# Editing an antibody Fv against an HNH endonuclease

The starting design was an antibody Fv, with a heavy chain (HC) and a light chain (LC), modelled against an HNH endonuclease from Bacillota, or possibly one domain of it.

Target: MENPLHGETTEYNDNRVSLYVGQNGKCSITGEQLQISNMETHHKVSRKDGGKDEYKNLTLIILDIHKLIHAVTEEVVQKYMNKVRKFIDAKNLIKLNKLRNLVGNCELYID

Starting design: VH: EVQLVESGGGLVRPGRSLRLSCTVSGFTFSKYGMSWVRQAPGKGLEWISFIANKANGYTKEYAASVKGRFTISRDDSKNIAYLQMNSLKTEDTAVYYCTRAQYYEDGGRIHITFMVWGQGTTVTVSS VL: DIQMTQSPSSLSASVGDRVTITCRTSQDIRPELAWYQQKPGKAPKLLIFDTDLFNTGVPSRFSGSGSGTVFTLTISSLQPEDFAAYYCQQAFNVPATFGQGTRLEIK

Predicted complex (target, then binder):
């Protein structure tokens, strides 16, 4: 079966632009500036679990945060946490863990 | 120690069936996705199938070259992954590797890396 | 499907040489490029995932880099045990696809 390579829905793309403006061009977790090279549009509830492309279900984040949301093994979690550690305070960790919980991953901790 | 041990390979005629097993140990099998990757003699690597863990609904994926003929499955209570290969063709001749996958689904895509590999089992399909 | 093109297909080098293997992809997959080493008669072994993250036990002379559609594996000082085939693999979507491989021979 050919894997679809088409673009995303019109709703998805429209909401991506709206999120960029609403987030002041910054990652919703770290506050870092989003650039085309590092921006990811993340479904809070995955499409597999019934998540849709509405504005409330999408957020813009940097790539390293996107990988950290999905990381399962301790080694991968540690590698990506090390990349973003300086941007993860207690408040941002709570936001990150909410996104992780929504995709079925365990919460992360730092001391 | 993490181990993946494939078995069930052999010589079969075209049109016949064969079932491969991958017995795993050294980790909690039910937490991981599994995949099969094959390598024809003197050729490169070809991914052929994937099965998610229970928490992700045992979702299955197949390469176009095997879809409809091969079925991936798993028995978490026995720590075994399976590949049922029906309607075998000579181009299915390869070493078959079982792999433990790191994967996730996002944006309609399944992202997959093959973190741990078994030693492989050889399937020869010859008339 | 995401197509992968590896270069060179084979190369021969001496112990201590710096070697570079290149993988090009038909679309942007950043950062989800993996490198595997396969020694003769053995299963592949993951060296690097997500462009530049090391698997456990991989010697520091290996490194990965790249972005977008062009990725490289570099061995900074080639050792006799590095004689092997090397494969890149895109991890961005199924069907997972591999480069055709690079055979590295030590003089």
């Amino acid at each position: 079966m050919e894997n679809p390579l088409h673009g995303e829905t019109t709703e998805y793309n429209d909401n991506r632009v709206s999120l960029y403006v609403g987030q002041n061009g910054k990652c919703s977790i770290t506050g870092e500036q989003l650039q085309i090279s590092n921006m990811e549009t993340h479904h809070k509830v995955s499409r597999k679990d019934g998540g849709k492309d509405e504005y409330k279900n999408l957020t813009l984040i940097i790539l390293d945060i996107h990988k950290l949301i999905h990381a399962v093994t301790e080694e991968v979690v540690q590698k990506y946490m090390n990349k973003v550690r300086k941007f993860i305070d207690a408040k941002n960790l709570i936001k990150l863990n909410k996104l992780r919980n929504l995709v079925g991953n365990c919460e992360l901790y730092i001391d | 120690e993490v181990q993946l041990v494939e078995s069930g390979g052999g010589l079969v005629r075209p049109g016949r069936s064969l079932r491969l097993s991958c017995t795993v140990s050294g980790f909690t099998f039910s937490k991981y996705g599994m995949s099969w990757v094959r390598q024809a003699p003197g050729k490169g690597l070809e991914w052929i199938s994937f099965i998610a863990n229970k928490a992700n609904g045992y979702t299955k994926e197949y390469a176009a070259s095997v879809k409809g003929r091969f079925t991936i499955s798993r028995d978490d209570s026995k720590n075994i992954a399976y590949l049922q290969m029906n309607s075998l063709k000579t181009e299915d001749t390869a070493v078959y590797y079982c792999t433990r996958a790191q994967y996730y689904e996002d944006g309609g895509r399944i992202h997959i890396t093959f973190m741990v590999w078994g030693q492989g089992t050889t399937v020869t399909v010859s008339s | 499907d995401i197509q992968m093109t590896q270069s060179p297909s084979s190369l021969s080098a001496s112990v201590g040489d710096r070697v570079t293997i290149t993988c090009r992809t038909s679309q942007d997959i950043r950062p989800e490029l993996a490198w595997y080493q396969q020694k003769p008669g053995k299963a592949p072994k993951l060296l690097i995932f997500d462009t530049d993250l090391f698997n456990t036990g991989v010697p520091s002379r290996f490194s990965g880099s790249g972005s977008g559609t062009v990725f490289t594996l570099t061995i900074s000082s080639l050792q006799p045990e590095d004689f092997a085939a090397y494969y890149c693999q895109q991890a961005f979507n199924v069907p997972a696809t591999f480069g055709q491989g690079t055979r590295l021979e030590i003089k």

Numbering runs sequentially along each chain, and residues without an HC or LC label belong to the target. All structures and effects on binding were computational predictions, not measurements.

The Fv sat across the target's helices and nearby loops. From CDR-H3, HC Y104 and HC D106 met H66, while HC E105 and HC G107 reached K48 and R47. LC E32 and LC D50 formed salt bridges with K67, and LC F49 and LC L53 covered the helical stretch bearing V76, K79 and Y80.

Each variant was compared with the parent sequence, meaning the best design up to that point.

## HC D106->R and LC D50->G

Swapping in HC D106->R and LC D50->G was predicted to leave a much weaker binder. HC D106 had hydrogen-bonded to H66, while LC D50 had paired with K67 and hydrogen-bonded to Y80. The variant could not be placed reliably, so its contacts were unknown. Removing acids and adding a positive charge plausibly suited this lysine-bearing surface poorly, but neither edit could be blamed alone. Both were dropped.

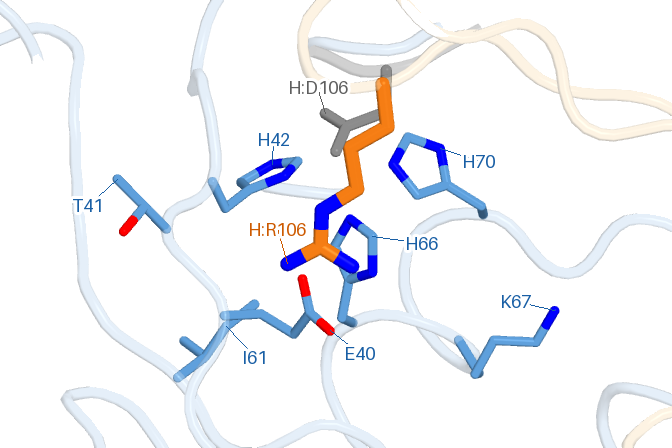
HC D106->R laid onto the parent's pose near H66, K67 and H70, with the old side chain gray, the new one orange and target residues blue. Each close-up shows one of several predicted models, with close polar atoms joined by dashes; the text counts only contacts that most of the models share.

## HC G107->E

The HC G107->E variant's engagement with the target likely intensified. Glycine in this CDR-H3 position had offered R47 only a backbone hydrogen bond. Glutamate made a salt bridge with R47 and a hydrogen bond to H43, on a target strand. HC E105 also gained a salt bridge with K48, which HC N56 released. The acid probably complemented this basic loop, and the variant became the parent sequence.

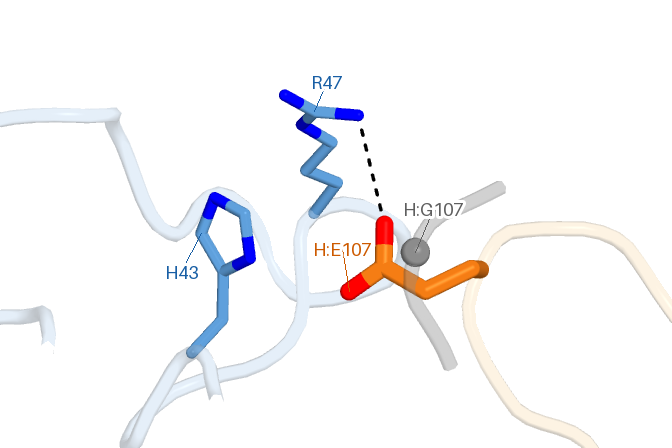
HC G107->E with target H43 and R47.

## LC N55->R

The binder was altered by LC N55->R, and its predicted grip tightened. The CDR-L2 asparagine had made no consistent contact, whereas arginine lay against E75 and formed a salt bridge with it. A long, positive side chain apparently reached an acid that the shorter amide could not use. This edit was carried forward.

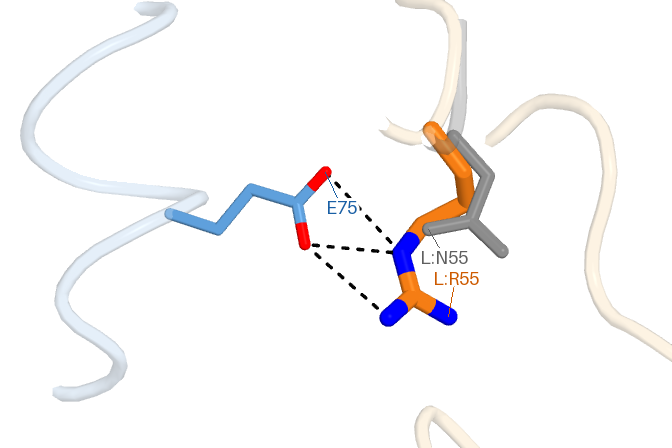
LC N55->R with target E75.

## LC L53->A

The binder bearing LC L53->A was predicted to engage the target far less tightly than the parent sequence. The CDR-L2 leucine had rested against Y80, but alanine touched K79 instead. LC F49 lost K79, and HC E107 came close to the like-charged E8. Trimming the leucine probably removed nonpolar support for the tyrosine ring and let the interface shift. Leucine stayed.

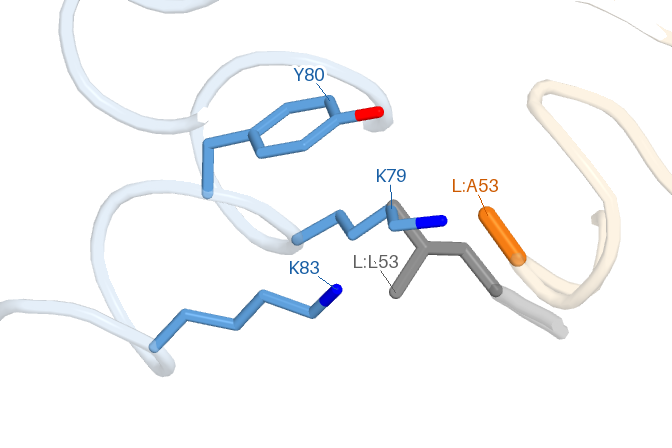
LC L53->A with target K79, Y80 and K83.

## LC P31->Y and LC T56->S

At a glance, LC P31->Y with LC T56->S seemed to hurt predicted binding. In CDR-L1, tyrosine kept proline's contact with L63 and added K67. In CDR-L2, serine preserved threonine's hydrogen bonding to E75. Elsewhere, HC D106 left H70 and approached the acidic E40. That repulsion may have contributed, but the cost could not be assigned to either edit, and neither was kept.

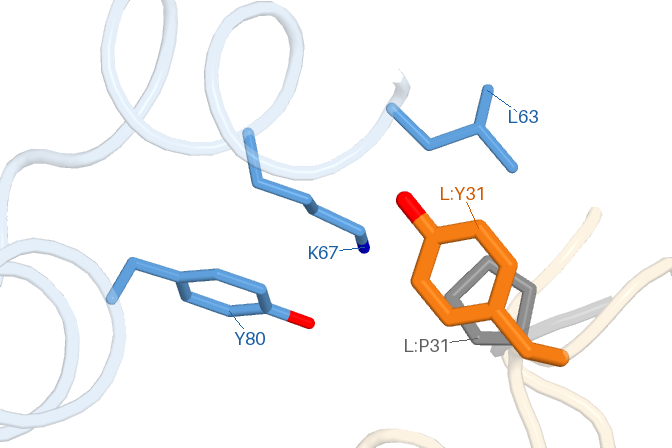
LC P31->Y with target L63, K67 and Y80.

## HC M115->F and LC F54->P

Against the parent sequence, HC M115->F with LC F54->P likely won on binding. The CDR-H3 methionine had only grazed T73, E75 and V76, whereas phenylalanine settled against V76. The CDR-L2 proline retained the backbone hydrogen bond to K79. A firm ring could suit the nonpolar valine, and proline could stiffen its loop, but their contributions were not separated. Both entered the parent sequence.

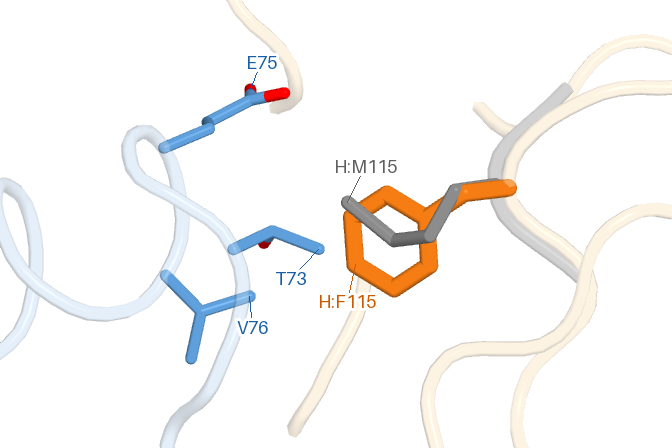
HC M115->F with target T73, E75 and V76.

## LC P54->I

Swapping in LC P54->I was predicted to leave about an equally good binder. Isoleucine made the same backbone hydrogen bond to K79 as proline and phenylalanine had. Since that contact ran through the main chain, the side chain probably mattered little, and proline's rigidity did not appear essential. The parent sequence was unchanged.

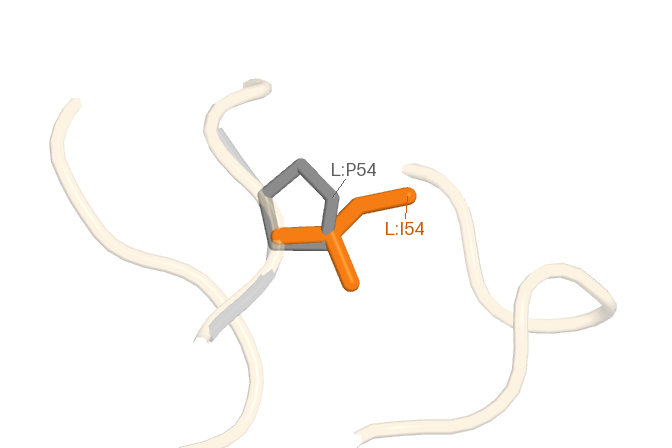
LC P54->I, with no target residue near enough to be drawn.

## HC F115->W

The HC F115->W variant's engagement likely remained steady. Tryptophan kept the V76 contact and extended to E75, while HC Y32 lost T73 and HC Y104 lost H66. The site evidently had room for a larger ring, though the added surface brought no clear benefit. Phenylalanine was retained.

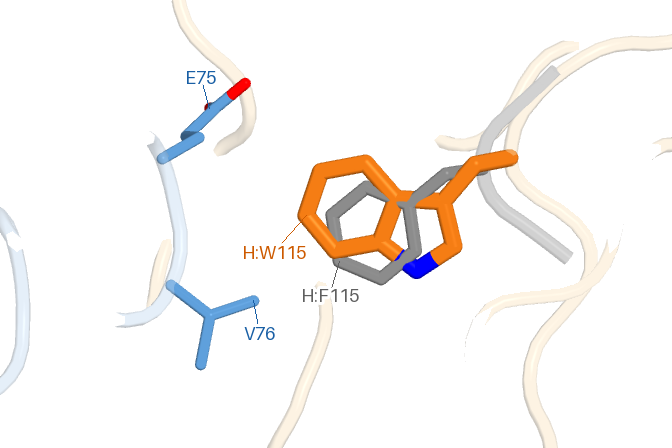
HC F115->W with target E75 and V76.

## LC L53->A on the updated parent sequence

The binder, now carrying HC F115 and LC P54, was altered by LC L53->A, and its predicted grip loosened. Alanine again traded Y80 for K79, and LC P54 lost its backbone hydrogen bond to K79. The penalty was milder than before, but a loss in both backgrounds supported the idea that leucine's bulk mattered beside Y80. The edit was discarded.

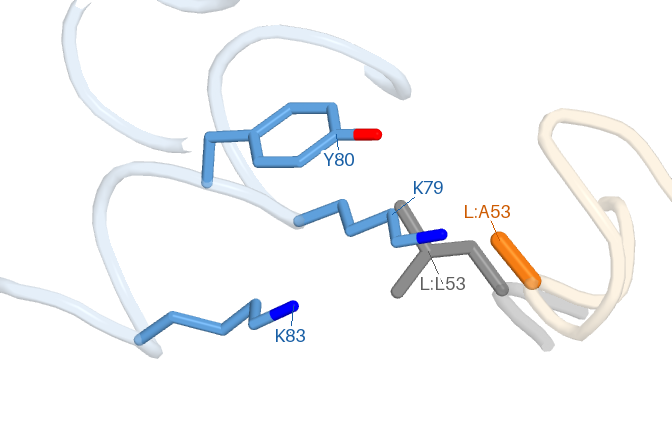
LC L53->A in the updated parent, with target K79, Y80 and K83.

## LC F49->M

The binder bearing LC F49->M was expected to hold the target less tightly than the parent sequence. Both side chains touched V76 and K79 from this framework position. HC Y32 lost T73, but that had also happened without penalty with HC F115->W, so the contacts did not explain the result. Perhaps a flat, rigid ring fitted better than a flexible chain. Phenylalanine stayed.

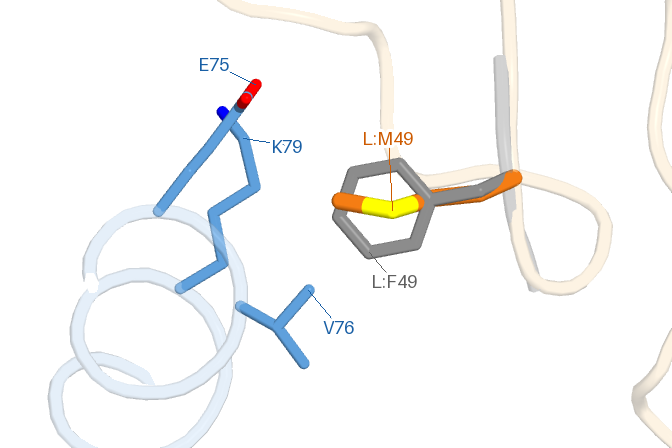
LC F49->M with target E75, V76 and K79.

## HC F115->N and LC D50->K

On a quick look, HC F115->N with LC D50->K seemed to hurt predicted binding badly. No dependable binding arrangement emerged. Asparagine replaced the ring that had covered V76, and lysine put a positive charge where aspartate had paired with K67. Either could have been costly, although this result echoed the earlier pair that removed LC D50. Neither edit was adopted.

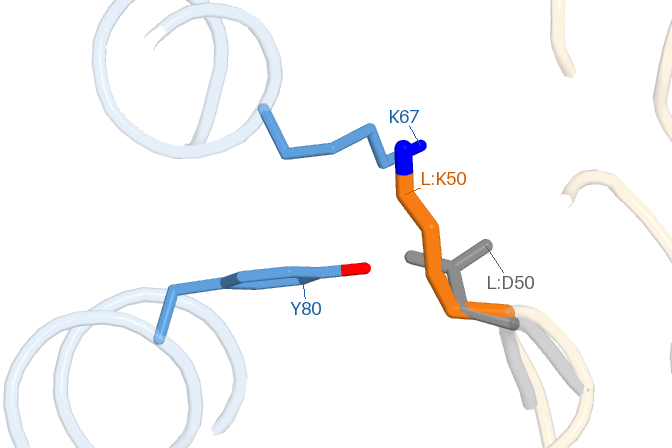
LC D50->K laid onto the parent's pose, with target K67 and Y80.

## HC Q102->S

Against the parent sequence, HC Q102->S likely tied on binding. The CDR-H3 glutamine had leaned on V76, while the shorter serine hydrogen-bonded to T73. HC Y32 lost T73, and LC R30 picked up L63. These exchanges apparently balanced out, and glutamine remained.

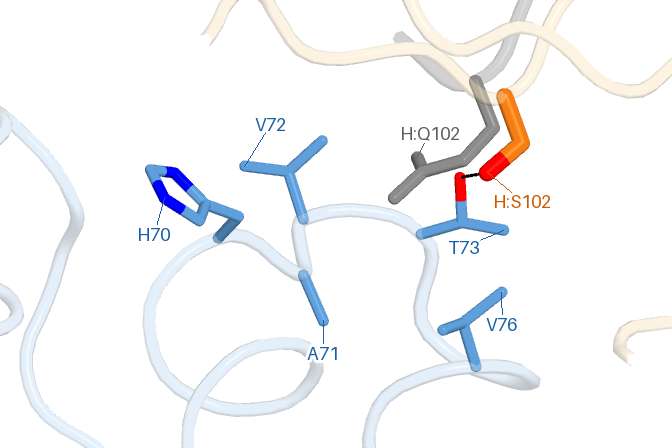
HC Q102->S with target H70, T73 and V76.

## LC P31->R

Swapping in LC P31->R left the binder about as good in the prediction. Proline's contact with L63 disappeared and arginine found no lasting partner, though the neighbouring LC R30 gained a salt bridge with E40. The L63 contact was therefore either minor or compensated. Proline was kept.

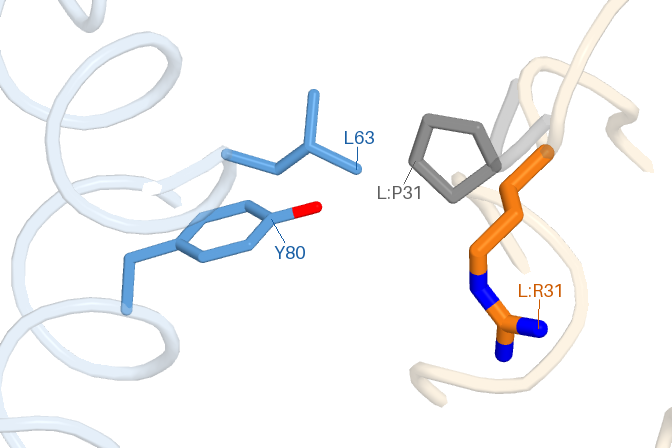
LC P31->R with target L63 and Y80.

## HC Q102->W

The HC Q102->W variant's engagement likely held level. Tryptophan spread over H70, A71, V72 and V76 and hydrogen-bonded to the H70 backbone. However, HC E105 lost its salt bridge with K48, HC Y104 left H66, and HC D106 left H70. The large ring seemed to gain local contact at the expense of the rest of CDR-H3. The parent sequence stood.

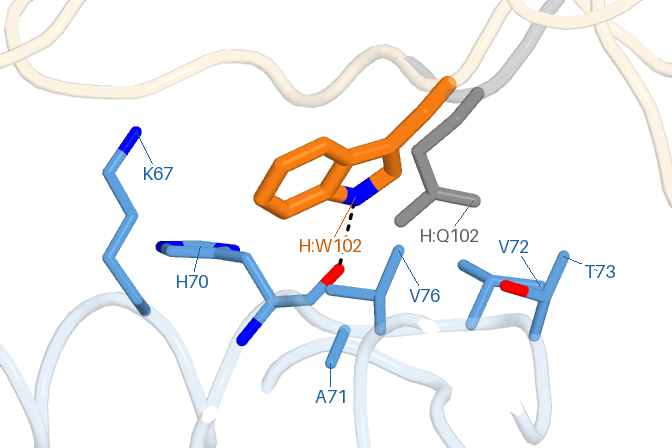
HC Q102->W with target H70, A71, V72 and V76.

## HC E105->I and LC E32->R

The binder was altered by HC E105->I and LC E32->R, and its predicted grip loosened greatly. Isoleucine still touched K48 but could not form a salt bridge. The CDR-L1 arginine paired with E40, yet sat close to K67, turning glutamate's attraction into repulsion. Losing charge pairing at both lysines plausibly explained the drop, though the edits were not tested separately. Both were rejected.

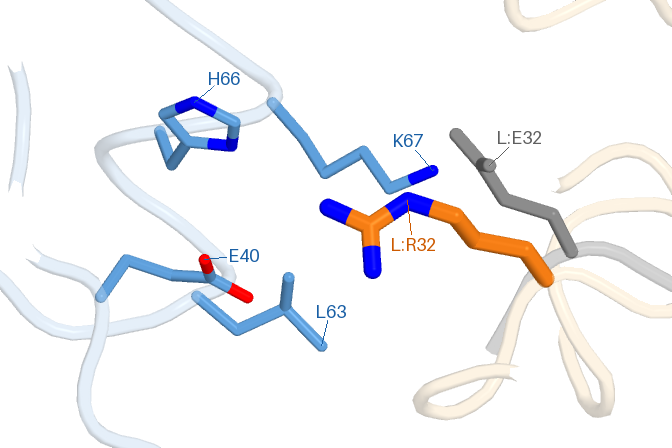
LC E32->R with target E40, H66 and K67.

## The resulting design

The best design carried HC G107->E, HC M115->F, LC F54->P and LC N55->R. It was predicted to bind far better than the start, with a confidently modelled interface.

Final design: VH: EVQLVESGGGLVRPGRSLRLSCTVSGFTFSKYGMSWVRQAPGKGLEWISFIANKANGYTKEYAASVKGRFTISRDDSKNIAYLQMNSLKTEDTAVYYCTRAQYYEDEGRIHITFFVWGQGTTVTVSS VL: DIQMTQSPSSLSASVGDRVTITCRTSQDIRPELAWYQQKPGKAPKLLIFDTDLPRTGVPSRFSGSGSGTVFTLTISSLQPEDFAAYYCQQAFNVPATFGQGTRLEIK

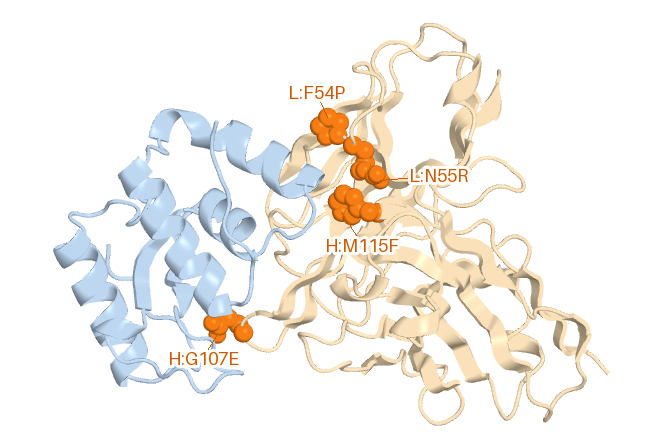
The final complex, with the target pale blue, the binder pale orange and side chains that differ from the start as orange spheres.

## What this target wants from a binder

The predictions favored charges matched to each local patch. The clearest gains came from glutamate at HC 107, facing R47 and H43, and arginine at LC 55, facing E75. They also favored keeping acids at LC 32 and LC 50 for K67, HC 105 for K48 and HC 106 for H66, although these were only changed in paired edits.

Around V76, K79 and Y80, the predictions favored substantial nonpolar side chains: phenylalanine at LC 49, leucine at LC 53 and probably an aromatic ring at HC 115. HC Y104 against H66 and H70, and LC T56 against E75, also contributed contacts, but neither was tested alone.

HC 102, LC 54 and LC 31 each tolerated a different side chain without a predicted gain. The changes to avoid were trimming LC L53, replacing the LC F49 ring with methionine and, judging from paired edits, stripping away acids or placing positive charge next to K67.